Side-chain substitutions in a minibinder against a DUF86 domain-containing protein

The starting design was a 91-residue helical minibinder that sat mainly against the N-terminal region of its target, a DUF86 domain-containing protein from Cyanophyceae. Nothing was measured experimentally; all structures and binding effects were computational predictions.

Target sequence: MNKKPRYPLFFLYHIKESIEAIAIHIQQGKQVFLTNRTVQMAVLRELEIIGEAANKLPDEFKNQYPSVPWRDITDLRNILAHHYWAIDLETVWNIIHNRDKLPDLKAQVKTCIQNLENRIDKD

Starting design: PSELQRFGQRLTAEGKSTRDIILAVLKEFPDKREILKSAFRRAHKDVGSDDIDEIAKIMLDEPKVLSIFKKVGLTARGFHLLVEIVKKLVQ

Modelled complex:
Amino acid sequence: MNKKPRYPLFFLYHIKESIEAIAIHIQQGKQVFLTNRTVQMAVLRELEIIGEAANKLPDEFKNQYPSVPWRDITDLRNILAHHYWAIDLETVWNIIHNRDKLPDLKAQVKTCIQNLENRIDKD
Amino acid sequence: PSELQRFGQRLTAEGKSTRDIILAVLKEFPDKREILKSAFRRAHKDVGSDDIDEIAKIMLDEPKVLSIFKKVGLTARGFHLLVEIVKKLVQ
């Protein structure tokens, strides 16, 4: 506990921006996602970025949001590892579309960014 | 809005690239340029390497740097580019 406190803003902005990019990539809907390899690869890459950024978040920050499945999120950085032909696109769609997955994470990240920035501005 | 914020909004509306916006800000706002250079030197010393992601993490935690980031309207990817450019100015 002798480290200077650090805000995780850089990595929070990365998570938010990657979730927003996924939303854009899938605007044409589930059937386009399931059949368009360019869209699939763009989404999978953004999920890897989200996982990498989440891995960089301090444990102290993650402990403030225990309802977020941080381990599952950090594991996204390996989504294209090893067995790309085994990637279950229906499962990926659930992650990116289901309200209690990435959309809920986006809302929590936006709130946390606002709170941290308000504290910094008052200093 | 501040002078910096109006400047960033104008260049964005003109369709300037992220790189061109950063270079213009560093040219036209020497006080901001010196803030960024000083923040880079402190962060680089702390990290002990040229790891841009770790340097950017430390830099963005500084209130004056955060203010520049928000006023210019940079994304996190744009901030990474800003840090690369500032590194060249310092070295």

Binder helices 4 to 6 formed the interface. Their Asp53, Ala56, Leu60, Ala76 and Phe79 surrounded target Phe10, while binder Asp61 met target Tyr7 and binder Phe69 lay against target Tyr13. Binder Pro63 and Leu66 covered target Ile120, and binder Lys70 formed a salt bridge with target Glu117. Each variant was made from, and compared with, the best design so far.

Given K57Q+F69H+T75S, binding was expected to be greatly diminished. Binder Lys57, Phe69 and Thr75 had rested on target Phe11, Tyr13 and Glu17, respectively, and the variant could not be placed reliably. Each replacement offered less nonpolar surface, a possible cause.

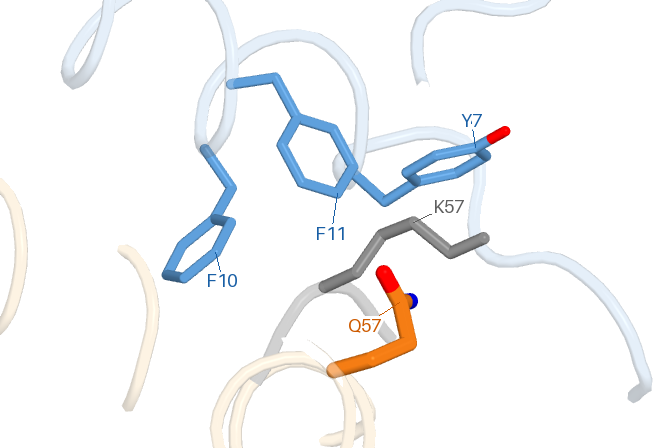
Binder substitution K57Q, with the old side chain gray, the new one orange, and target Tyr7, Phe10 and Phe11 blue. Each close-up shows one of several predicted models, with close polar atoms joined by dashes; the text goes by what most predictions agree on, which may be fewer bonds.

Owing to I58V+L60F+D61E, the modelled complex strengthened greatly, and all three substitutions were carried forward. Binder Val58 gained contact with target Tyr7, and Phe60 reached target Tyr13. Binder Glu61, one methylene longer than aspartate, shifted its hydrogen bond from the backbone of target Tyr7 to that of Leu9 and added packing against target Leu9 and Ile120.

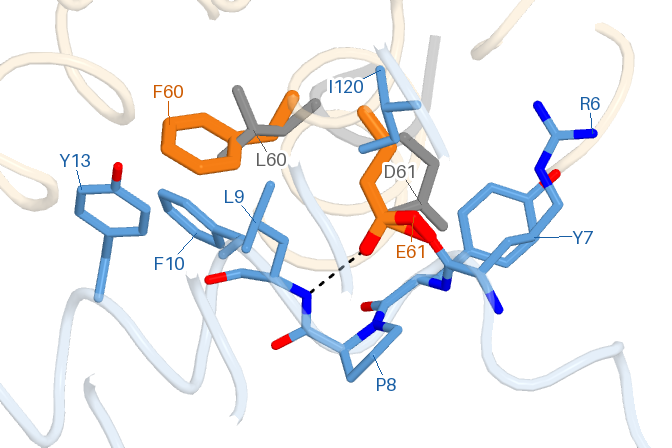
D61E and L60F with target Tyr7, Leu9, Phe10, Tyr13 and Ile120.

Carrying V58F+F79V+H80V, the binder was predicted to attach far less firmly. Its His80 had touched target Phe10 and hydrogen-bonded to target His14, and valine did neither. Binder Phe58 only grazed target Tyr7, while the smaller Val79 still met target Phe10. Poorer enclosure of that ring may have outweighed contacts gained elsewhere.

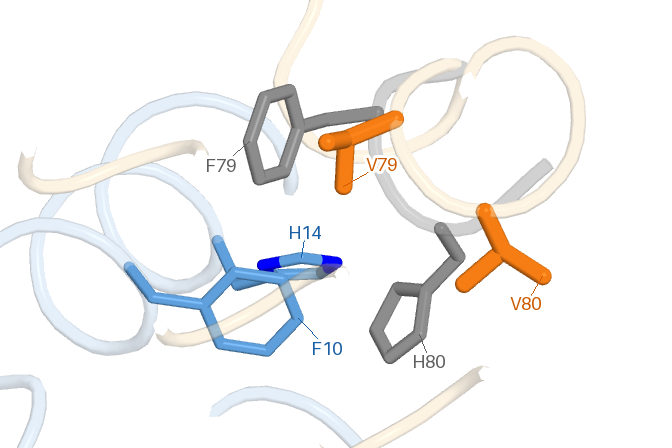
F79V and H80V with target Phe10 and His14.

Predicted binding after R77E was far weaker. Binder Arg77 had only brushed target His14 and Glu17, yet the variant had no dependable placement. Reversing the charge near that acidic target residue may have introduced repulsion.

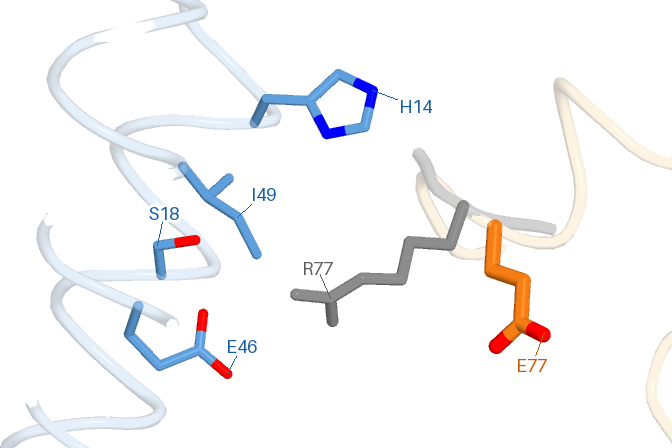
R77E, overlaid on the earlier design's pose, with target His14, Ser18, Glu46 and Ile49.

Given K70Y+R77N+H80S, much poorer binding was expected, and the binder's position became uncertain. The substitutions removed the side chains that formed a salt bridge with target Glu117 (Lys70) and a hydrogen bond with target His14 (His80). Either loss, or that of the charge on binder Arg77, could have contributed.

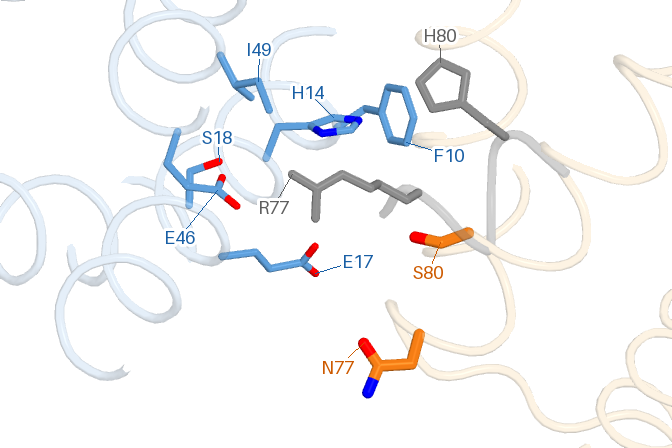
R77N and H80S, overlaid on the earlier design's pose, with target Phe10, His14 and Glu17.

Owing to A56W, the computed complex weakened sharply. The methyl group of binder Ala56 had sat against target Phe10, and no credible arrangement emerged with tryptophan, whose indole was probably too large for the space.

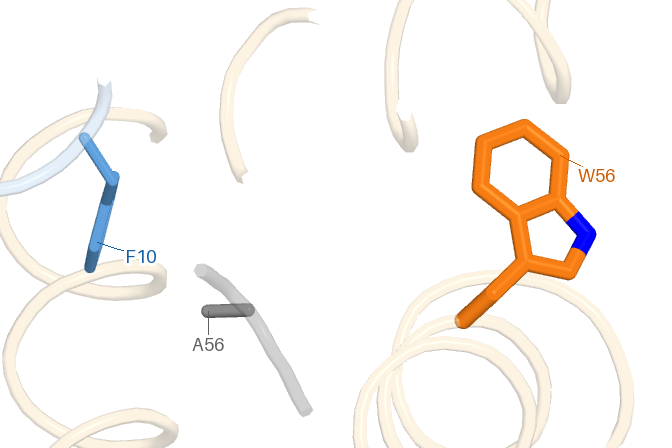
A56W, overlaid on the earlier design's pose, with target Phe10.

Carrying F60L, the binder was predicted to attach more firmly, and this became the best design so far. The restored leucine gave up target Tyr13 but kept Leu9 and Phe10, while binder Asp53, Leu66 and Lys70 regained packing against target Phe10, Ile120 and Glu117, respectively. Leucine may have let its neighbors settle closer, and the earlier gain apparently came from I58V, D61E or both.

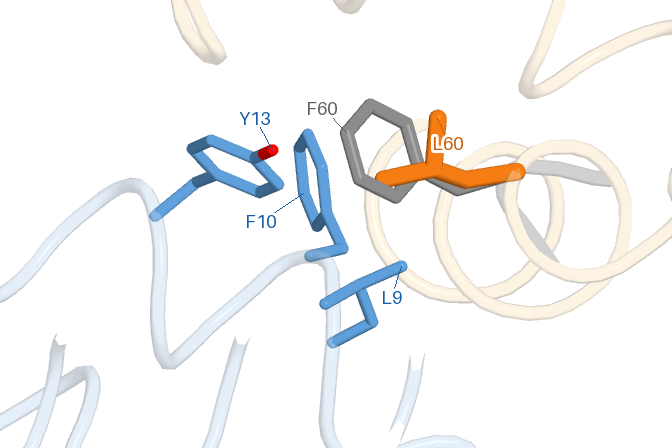
F60L with target Leu9, Phe10 and Tyr13.

Computed binding after R42K+T75D+A76G was far weaker, with no well-defined complex. Binder Ala76 had nestled among target Phe10, Tyr13 and His14, and glycine lacked its methyl group. Aspartate put a like charge where binder Thr75 had touched target Glu17. Both were plausible causes, whereas binder Arg42 had made no lasting target contact.

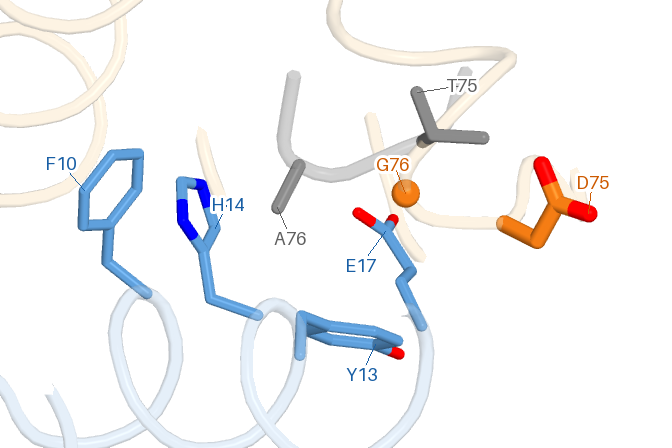
A76G and T75D with target Phe10, Tyr13, His14 and Glu17.

Given A56L+P63M+F69T, expected binding fell steeply, and the binder could not be positioned with confidence. Leucine may have crowded target Phe10, methionine replaced a rigid proline against target Ile120, and threonine removed the ring beside target Tyr13. Their effects could not be separated.

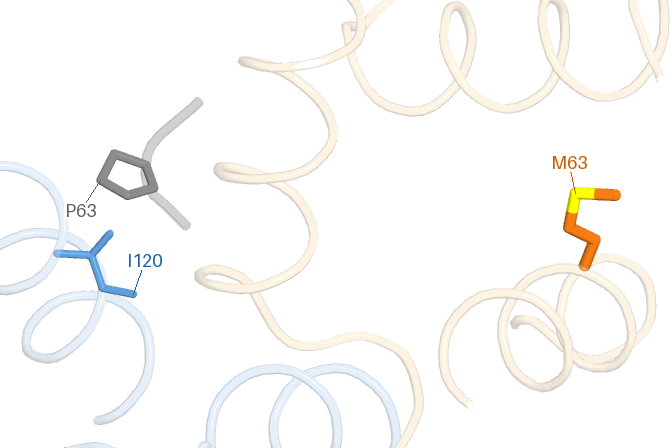
P63M, overlaid on the earlier design's pose, with target Ile120.

Owing to A56W, now tested alongside binder Leu60, the modelled complex again weakened greatly and lacked a reliable geometry. A smaller neighbor apparently did not make room for tryptophan beside target Phe10.

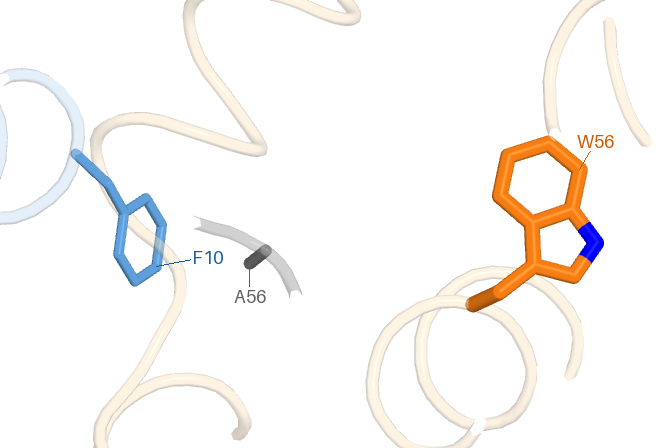
A56W, superimposed on the earlier design's pose, beside target Phe10.

Carrying F79Y, the binder was predicted to hold far less firmly. Tyrosine still lay against target Phe10, although binder Asp53 lost its contact with that ring. This small change did not explain so large a drop; the added hydroxyl may have been costly to bury.

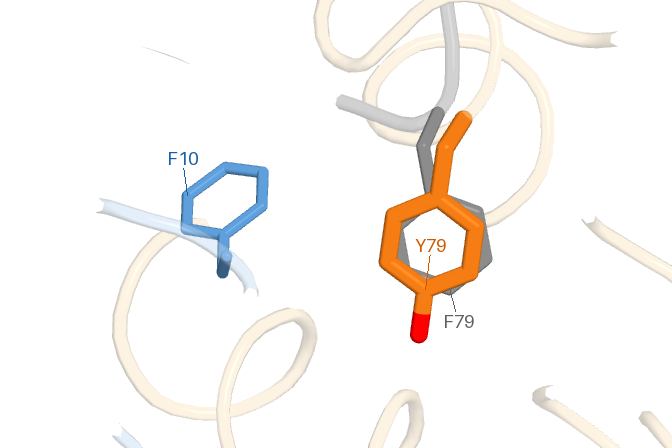
F79Y with target Phe10.

Predicted binding after K57W was far weaker. The flexible chain of binder Lys57 had lain among target Tyr7, Phe10 and Phe11. The variant found no convincing fit, suggesting that a rigid indole was hard to accommodate among those rings.

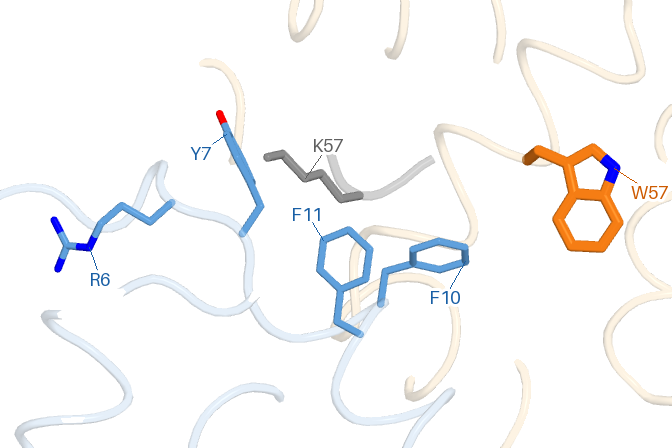
K57W, overlaid on the earlier design's pose, with target Arg6, Tyr7, Phe10 and Phe11.

Given K57R+V58D+P63V, binding was expected to be diminished. All three positions kept their target partners, so the contacts did not account for the decline. One possibility was the cost of stripping water from binder Asp58 against target Tyr7.

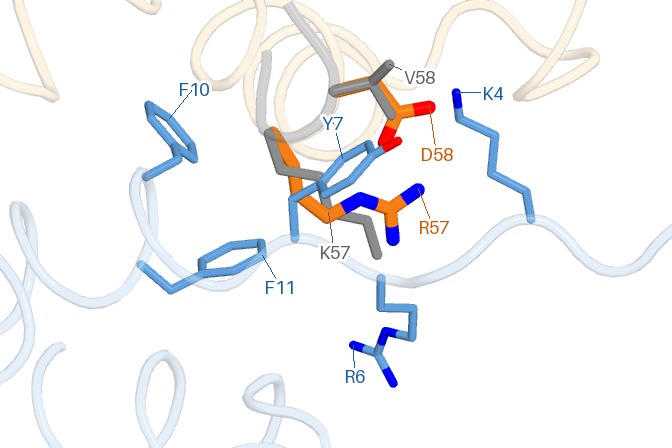
K57R and V58D with target Arg6, Tyr7, Phe10 and Phe11.

Owing to D46E+K57A+V58A, the computed complex strengthened, and this variant became the best design so far. In binder helix 3, Asp46 had made no persistent target contact, but the longer Glu46 formed a salt bridge with target Arg6 and both hydrogen-bonded to and packed against target Tyr7. Binder Ala57 retained target Phe10 and Phe11 while releasing Tyr7, which binder Ala58 still touched. The added reach, the reduced bulk or both may have helped.

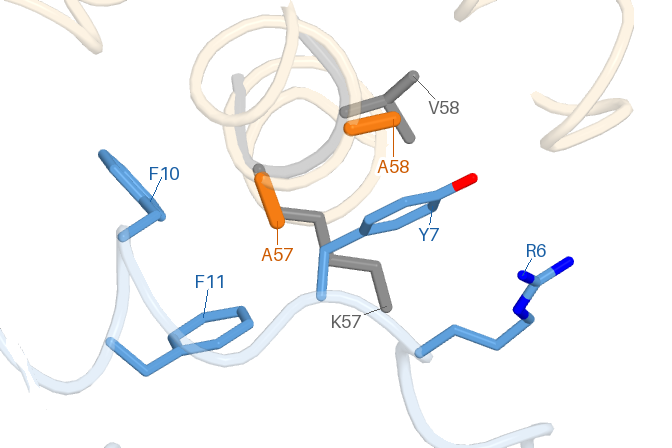
K57A and V58A with target Arg6, Tyr7, Phe10 and Phe11.

Carrying A57W+A58W+E61I, the binder was predicted to attach less firmly. Its Trp57 hydrogen-bonded to the backbone of target Arg6 and Tyr7 but left Phe10, and its Trp58 moved from target Tyr7 to Arg6. Isoleucine could not keep the hydrogen bond from binder Glu61 to the target Leu9 backbone, and binder Glu46 lost target Tyr7. The new contacts apparently did not repay these losses.

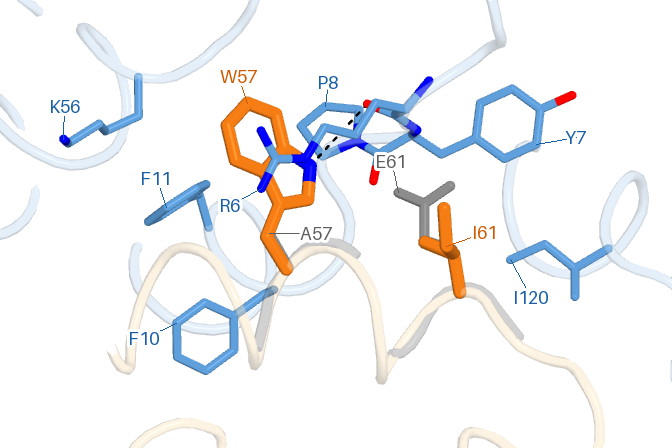
E61I and A57W with target Arg6, Tyr7, Pro8, Phe10, Phe11 and Ile120.

Modelled binding after E54F+F69L+R77W was weaker. Binder Phe54 added target Phe11 and Lys56 to its contact with Pro5. Binder Trp77 lay against target His14 and Ile49, replacing a positive charge close to target Arg45. However, binder Leu69 no longer reached target Tyr13, a loss that may have outweighed these additions.

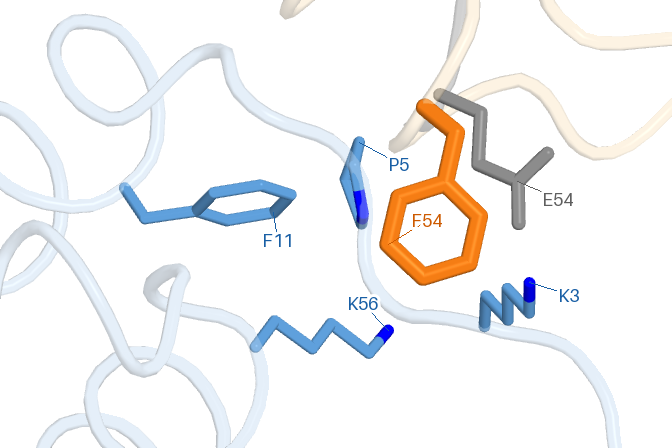
E54F with target Lys3, Pro5, Phe11 and Lys56.

Given A56M+F69I+R77S, reduced binding was expected. Binder Met56 still touched target Phe10, but Ile69 lost target Tyr13, and Ser77 only skimmed target Glu17. Binder Ala76 also lost its packing against target Phe10 and Tyr13, suggesting a disturbed center of the interface.

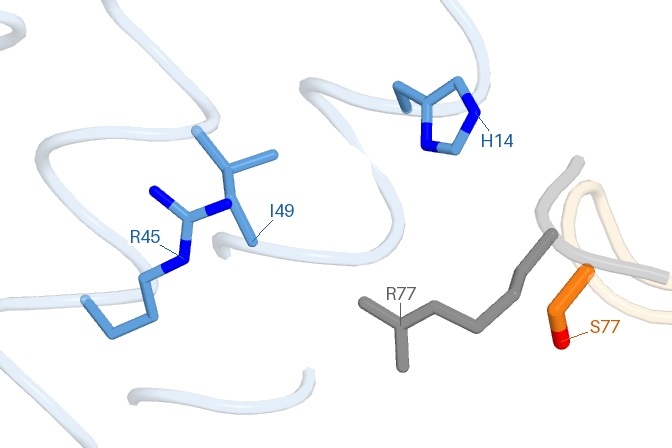
R77S with target His14, Arg45 and Ile49.

The best design overall differed from the start by D46E+K57A+I58A+D61E. It was predicted to bind far better than the starting design, with a confidently modelled interface.

Final design: PSELQRFGQRLTAEGKSTRDIILAVLKEFPDKREILKSAFRRAHKEVGSDDIDEIAAAMLEEPKVLSIFKKVGLTARGFHLLVEIVKKLVQ

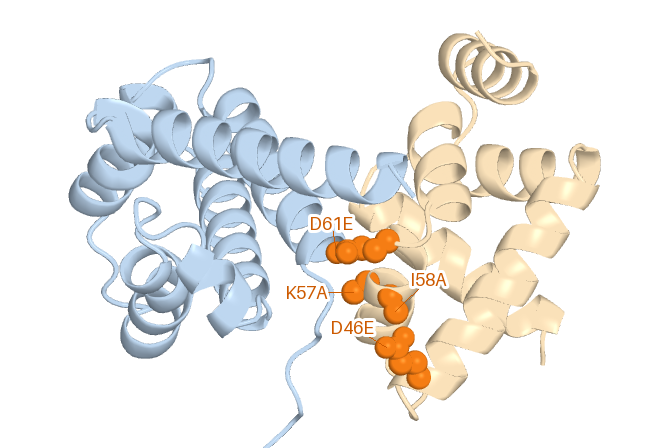
The whole final complex, with the target pale blue, the binder pale orange and the side chains that differ from the start as orange spheres.

Overall, the predictions favored a close, largely nonpolar fit around target Phe10 and Tyr13: alanine at binder positions 56 and 76, leucine at 60, and phenylalanine at 69 and 79. Along target Arg6 to Phe11, they favored binder glutamates at 46 and 61, long enough to reach polar partners, with alanines at 57 and 58. Binder Pro63, Leu66 and Lys70 completed the interface with nonpolar packing at target Ile120 and a positive charge at target Glu117. Of these preferences, those at 56, 60 and 79 had the most direct support; the rest relied mainly on combined substitutions or contacts alone. The predictions argued against tryptophan at binder position 56 or 57, tyrosine at 79 and glutamate at 77, and less directly against losing the ring at 69 or the histidine at 80.